Nanobody variants against a bacterial purine NTP pyrophosphatase

The target was a bacterial non-canonical purine NTP pyrophosphatase of the RdgB/HAM1 family.

Target sequence: MKKLLVATKNQGKLKEISYFLSDLPVKILSLSDIGIDYEFEEKGKTYKENSQSKAIFYAKKSGIAAIADDGGIEITALRGAPGIKSRRWVGEDSTDEKILDHMRKIAVKLPVNKRKAFFRTVISFALPTGKAWSSLGEVEGIIARKPHYKLLKGYPYRSFFYLPKIKKYYHESDLTEGEQKLYNHRYKAIQKLIPIIKREMKIEN

Starting nanobody, numbered sequentially along the chain: QLQLVESGGGLVQAGGSMRLSCAASRNIVDNLMGWHRQAPGKQRELVAKILDGRIKYADSVKGRFTISRDNTKNTVYLQMNSLKVEDTAVYYCAALELGRGHRYWGQGTQVTVSS

A model of the two together, with the target as the first chain:
Amino acid sequence: MKKLLVATKNQGKLKEISYFLSDLPVKILSLSDIGIDYEFEEKGKTYKENSQSKAIFYAKKSGIAAIADDGGIEITALRGAPGIKSRRWVGEDSTDEKILDHMRKIAVKLPVNKRKAFFRTVISFALPTGKAWSSLGEVEGIIARKPHYKLLKGYPYRSFFYLPKIKKYYHESDLTEGEQKLYNHRYKAIQKLIPIIKREMKIEN
Amino acid sequence: QLQLVESGGGLVQAGGSMRLSCAASRNIVDNLMGWHRQAPGKQRELVAKILDGRIKYADSVKGRFTISRDNTKNTVYLQMNSLKVEDTAVYYCAALELGRGHRYWGQGTQVTVSS
């Protein structure tokens, strides 16, 4: 069975990406599965630069085709902050708890008509040769005044992200399969890559 | 090593209902759990899968089947309603252990739908 590396140490990303790839007839591996312990240093200025260089790096290092993801939340009233810095917005070692505390302060202060926000991600697929492909996924919502009371490990910002058209938080426990297809930004990015993954890994239908 | 044991299969008339259970030998909180089936002469196909709050169904069973899990009992369920003769198959519980890439299968339970 052919192998596909999901090159992330973020448990929430690993679970979600692995879930959306689980219908492929491939063995999905994590960084820990192949004994990689060190972090890739992100030096790019865009999601695409970060995800693409990460996918290429780990594909070459491991000899296994790799998927990488970079993304963030973009709050319009804050000129798109935190964006690319979402995981490190409140200091060098931002924990989920520190991010949630920061978001509580922001959410209380945002005016009712200035709560627009986006999740955006670029997912990149790379071969050990260095050849790579990327896809963008995005979803628009609003910053809710009160968070969802269930914490998503690895996804502190989703507790504050509300989808008004379906009256639900952007929380995995709330979304139906149909709603995942319509709203999940990572799903949409991955789906664009599936045909490319199948072609380049020579996976039969 | 994770062991999966299915139960609840048997004979049912078309239009009827049946509930399958899958007991796991250890904690399944971080596993992608699912039900697959194999009809005579056909390849094994996905019926439903669940990870945390994420659920997906095969098109052929949407609206009729419901997957659920009870992590405190290490058990996954498949509620099958409005059964059709085409649902006749051996039903297998499956687990994908995240972080290890290992898949585990139960022995299967026969479901037979008569018209």

All structures and changes in binding described here were predicted, not measured.

The first variant made the binder substitutions Y57→P/R103→F. The backbone of Y57, in CDR2, had hydrogen-bonded to target E177, and R103, in CDR3, had bonded to the backbone of target S22. The pair left the predicted hold on the target looser than in the starting nanobody, which remained the working design. The variant could not be placed reliably. Proline lacks a backbone NH and phenylalanine a side-chain donor, so both bonds may have been lost.

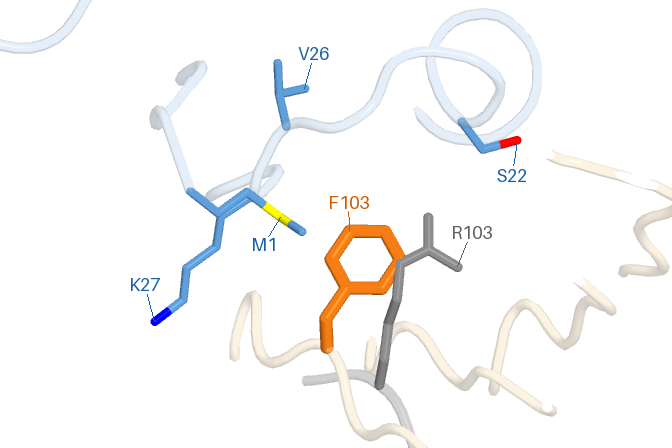
Binder R103→F near target S22, V26 and K27, with the old side chain gray, the new one orange and target residues blue. These views use one predicted model apiece and draw its polar contacts as dashes; the text follows the consensus of the predictions, so the two can differ.

G53→V/G101→Y replaced two binder glycines. G53, in CDR2, had grazed target E172, S173 and L175, and G101, in CDR3, had grazed target K27, I28 and D33. With these substitutions, the modelled binder appeared to bind less tightly, and they were dropped. No dependable complex emerged, but either loop may have needed glycine's small size or flexibility.

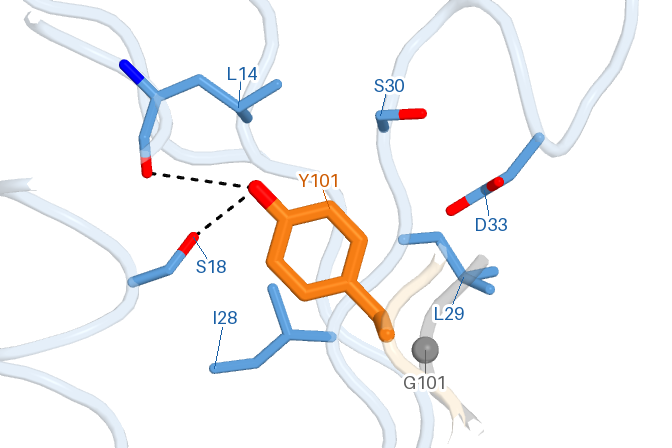
Binder G101→Y near target I28, L29, S30 and D33.

K49→Y/R54→K changed two CDR2 residues that lay against target Y19. K49 also hydrogen-bonded to target S22 and formed a salt bridge with D23, while R54 formed salt bridges with target E16 and E172. The computed effect was a looser hold, and the working design stood. The binding geometry was uncertain. Lysine preserved the charge at 54, making the lost charge at 49 a plausible but unisolated cause.

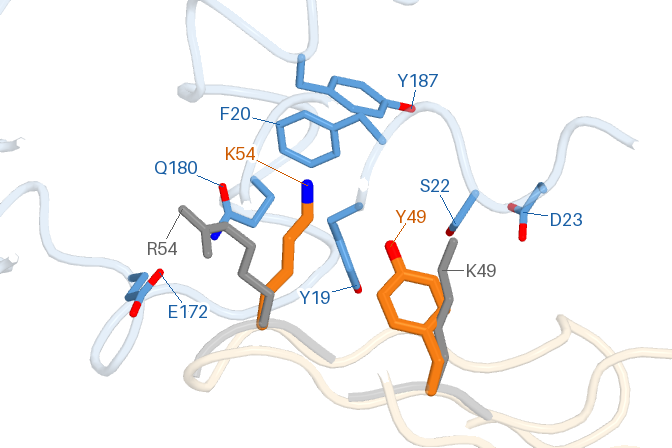
Binder K49→Y/R54→K, overlaid on the earlier design's pose, with target Y19, S22, D23 and E172.

In CDR3, L96→Q/L98→R replaced one leucine that brushed target S22 and another that rested on target K15. Our model estimated that the pair diminished binding, so it was set aside. There was no trustworthy structure to inspect, though an arginine beside the target's lysine could have traded nonpolar contact for charge repulsion.

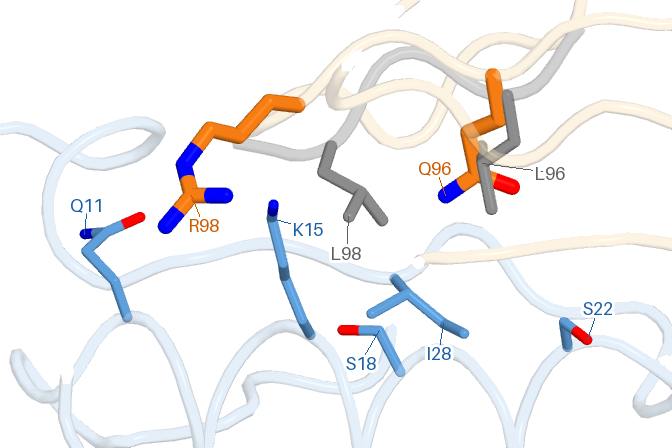
Binder L96→Q/L98→R, overlaid on the earlier design's pose, with target K15, S18 and S22.

K49→I/G101→E removed the binder lysine that engaged target Y19, S22 and D23, along with the glycine near target I28 and D33. This left the predicted hold looser than the working design's, and neither substitution was kept. The complex was poorly defined. Isoleucine cannot form a salt bridge, and glutamate might have been repelled by target D33, so either could have contributed.

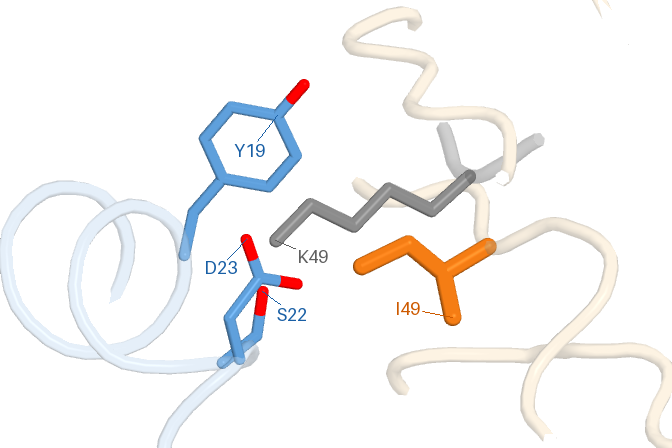
Binder K49→I beside target Y19, S22 and D23.

D52→F/I55→P altered CDR2, where D52 formed a salt bridge with target K15 while lying against the like-charged E172, and I55 made only glancing contact with target Y19 and E177. With this pair, the binder was predicted to bind less tightly, and the working design was unchanged. No reliable placement was found. Losing the salt bridge or constraining the backbone with proline may have outweighed any relief of repulsion.

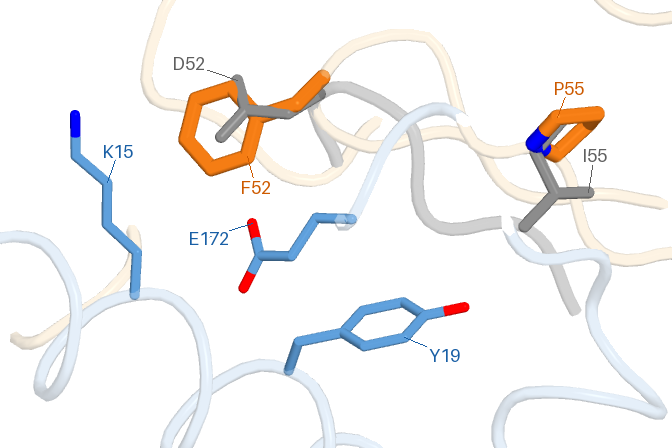
Binder D52→F/I55→P with target K15, Y19 and E172.

I55→M/G99→Y changed the same peripheral isoleucine and a CDR3 glycine whose backbone hydrogen-bonded to target S30. The computed hold was about the same, so the variant was not adopted. M55 still only skimmed the target, while Y99 lay against target L14 and lacked the bond to S30. The new packing may have roughly repaid the lost bond.

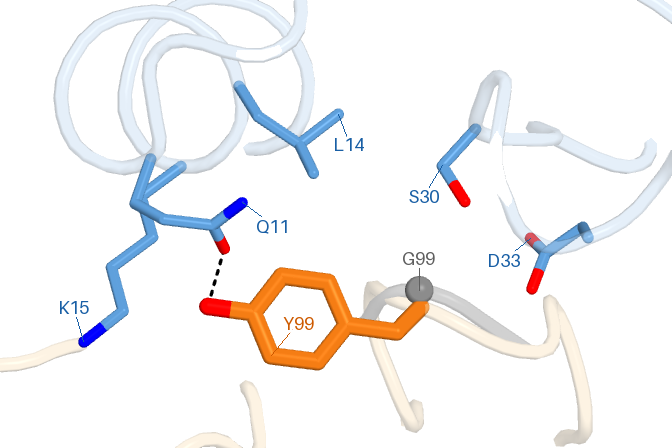
Binder G99→Y near target L14, K15 and S30.

L32→M/Y57→N replaced a CDR1 leucine that rested on target Y19 and the CDR2 tyrosine whose backbone bonded to target E177. Our model estimated that this weakened binding, and the variant was discarded. Its contacts could not be established. Methionine may have fitted the target's ring less well, or the binder's tyrosine may have helped support its own loop.

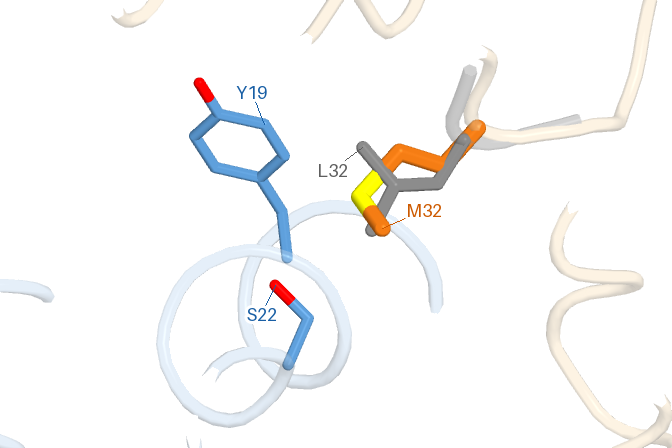
Binder L32→M beside target Y19 and S22.

L98→V shortened the CDR3 side chain that lay against target K15. This single substitution left the predicted hold tighter, and the variant became the working design. V98 kept the contact with target K15 and added one with L14. The compact, beta-branched side chain probably fitted this face of the target helix more closely.

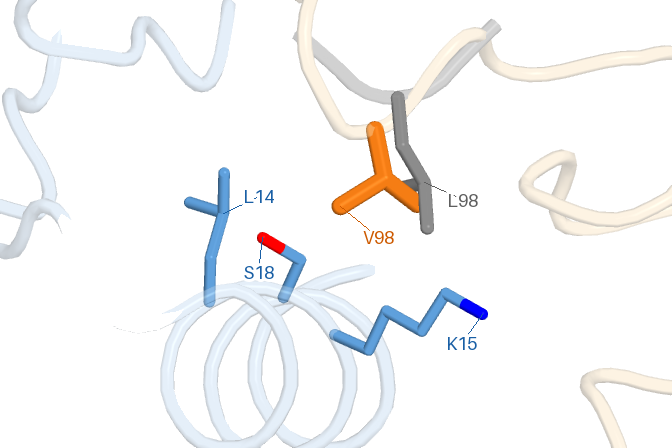
Binder L98→V with target L14, K15 and S18.

R54→M/K56→G removed two positive charges from CDR2. R54 had lain against target Y19 and paired with E16 and E172, but also sat near the target's positive R158. K56 had formed a salt bridge with target D23, touched E177 and made a backbone hydrogen bond to Y19. With both substitutions, the modelled binder appeared to bind far more tightly, and both entered the working design.

M54 packed against target E16 and Y19, and G56 retained the backbone bond. Elsewhere, binder D52 shifted its packing from target E172 to K15, and binder R100 exchanged its backbone bond to target D33 for packing. The lost salt bridges may have been worth little once the cost of stripping water from the charges and ordering long side chains was paid.

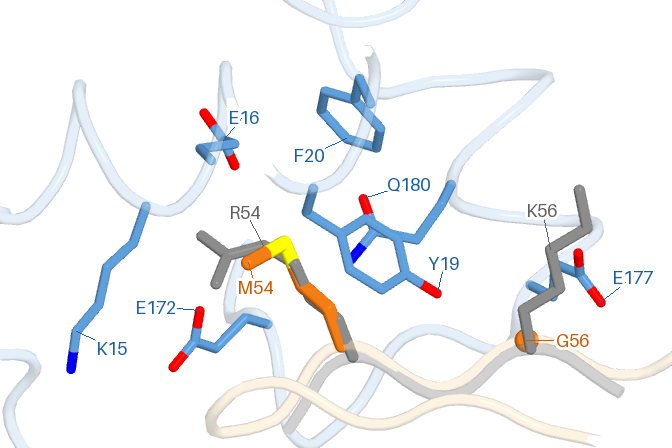
Binder R54→M/K56→G with target E16, Y19, E172 and E177.

G56→K restored the binder's lysine where glycine offered only a backbone bond to target Y19. The computed effect was a far looser hold, so G56 stayed. The lysine regained its contacts with target D23 and E177, binder R100 recovered its bond to target D33, and binder D52 lost its packing against target K15. These contacts did not readily explain the loss. The reversal did isolate a large benefit from glycine alongside M54, perhaps because it let CDR2 settle with less strain.

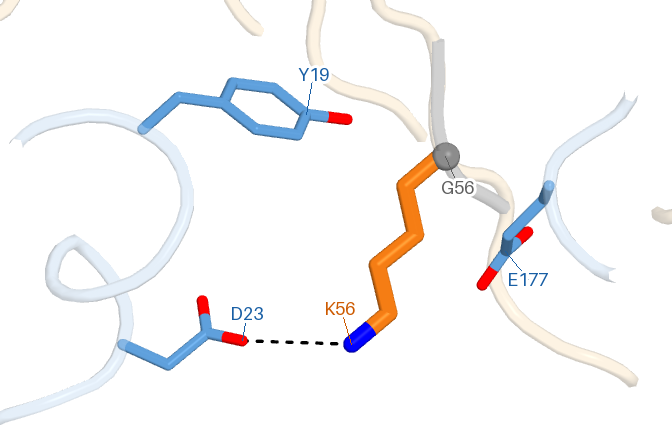
Binder G56→K with target Y19, D23 and E177.

D52→T/G56→N replaced the binder aspartate paired with target K15 and the glycine bonded to target Y19. Our model estimated that this greatly diminished binding, and the working design stood. T52 hydrogen-bonded to target E172, and N56 kept the backbone bond while adding a hydrogen bond and packing with target E177. These gains apparently could not offset the missing K15 salt bridge, the loss of glycine, or both.

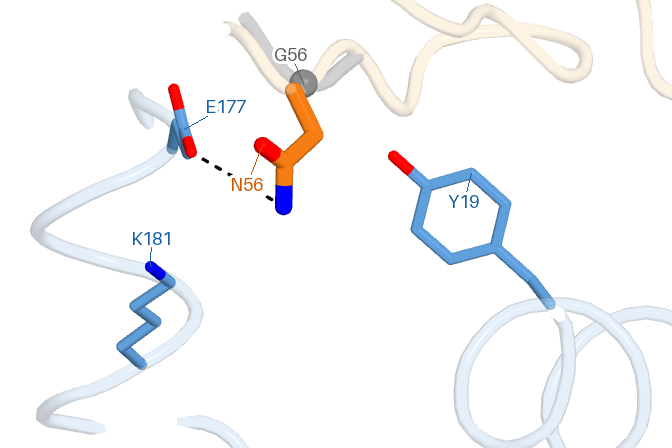
Binder G56→N with target Y19, E177 and K181.

G99→H/G101→L changed two CDR3 glycines that by now made backbone-to-backbone hydrogen bonds with target S30 and I28, respectively. The pair left the predicted hold far looser and was rejected. No credible bound arrangement was obtained. Added side chains may have obstructed the close approach of the two backbones, though the earlier variant with Y99 suggested that bulk at 99 was not always harmful.

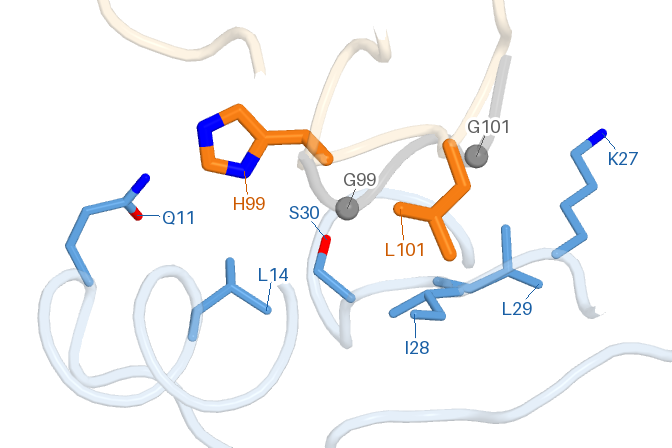
Binder G99→H/G101→L, overlaid on the earlier design's pose, with target K27, I28, L29 and S30.

V98→L/G99→R replaced the binder valine touching target L14 and K15 and the glycine bonded to target S30. With these substitutions, the binder was expected to bind far less tightly, and neither was carried forward. Its position on the target was unresolved. Leucine had already fared worse than valine at 98, and arginine may have added a penalty by disturbing the backbone pairing or approaching target K15.

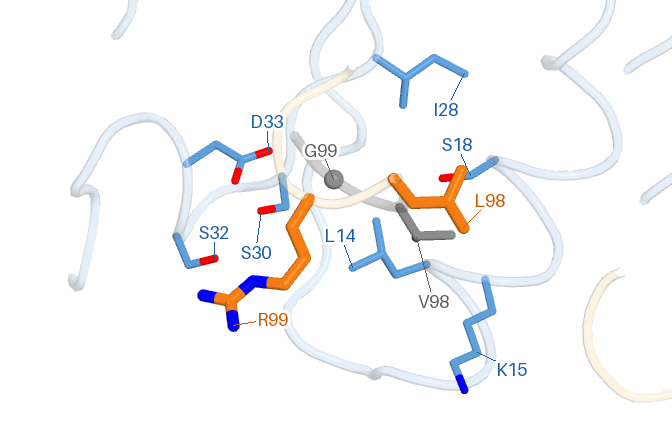
Binder V98→L/G99→R with target L14, K15, S30 and D33.

L32→I/M54→F changed two binder residues resting on target Y19, with M54 also touching target E16. The computed effect was a tighter hold, and this variant became the working design. I32 kept its contact, while F54 reached target E16, Y19, F20, E172 and Q180. Binder D30 and D52 lost packing against target K15 but retained their salt bridges to it. The phenyl ring probably filled the space beside the target's aromatic residues more fully, although its contribution was not separated from that of I32.

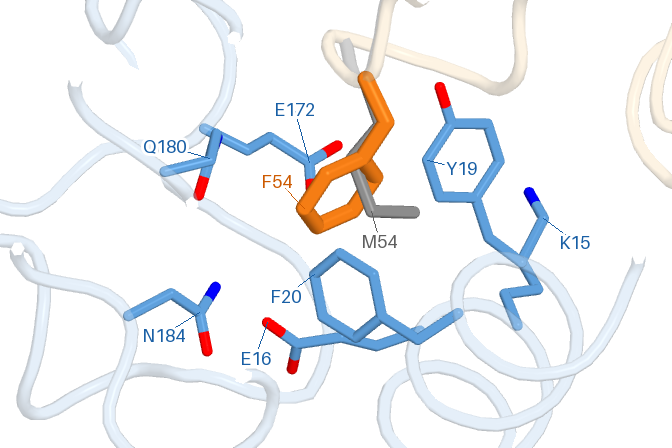
Binder M54→F among target E16, Y19, F20, E172 and Q180.

I55→H/R100→H replaced the CDR2 isoleucine at the edge of target Y19 and E177 and the CDR3 arginine lying against target D33. Our model estimated that binding was essentially unchanged, so the working design was retained. H55 made a backbone hydrogen bond to target Y19, H100 bonded to target D33 through both backbone and side chain, and binder V98 gained contact with target S18. The new polar bonds may have done little more than replace bonds to water.

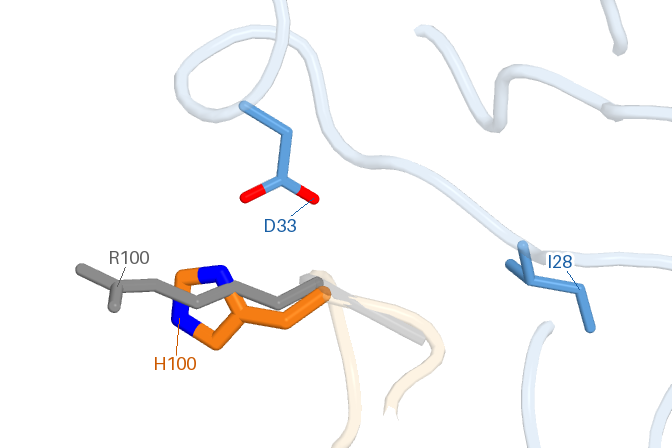
Binder R100→H near target I28 and D33.

The best design overall carried L32→I/R54→F/K56→G/L98→V. It was predicted to bind far more tightly than the starting nanobody, and its interface was modelled with confidence.

Final sequence: QLQLVESGGGLVQAGGSMRLSCAASRNIVDNIMGWHRQAPGKQRELVAKILDGFIGYADSVKGRFTISRDNTKNTVYLQMNSLKVEDTAVYYCAALEVGRGHRYWGQGTQVTVSS

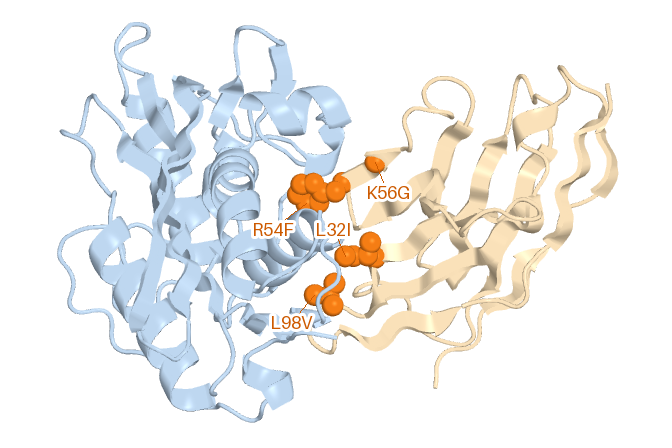
The whole final complex, with the target pale blue, the binder pale orange and side chains that differ from the start as orange spheres.

The predictions favored a binder that covered the target helix around L14, K15, Y19 and F20 with well-fitted nonpolar side chains: aliphatic residues at binder positions 32 and 51, an aromatic ring at 54 and a compact valine at 98. Around this core, the best design kept binder D30 and D52 paired with target K15, binder K49 engaged with target S22 and D23, and the backbone of binder Y57 bonded to target E177, although none of these was tested alone. Glycine was strongly favored at binder position 56, and glycines at 99 and 101 bonded to the target backbone at S30 and I28. Binder positions 55 and 100 looked more tolerant.

The predictions disfavored lysine at binder position 56, despite its extra salt bridge. They also went against paired substitutions that removed the charge at 49 or 52, put proline in CDR2, put arginine at 98 or 99, or added a side chain at 101. Close nonpolar fit and room for backbone contacts were better guides to predicted binding than additional polar bonds.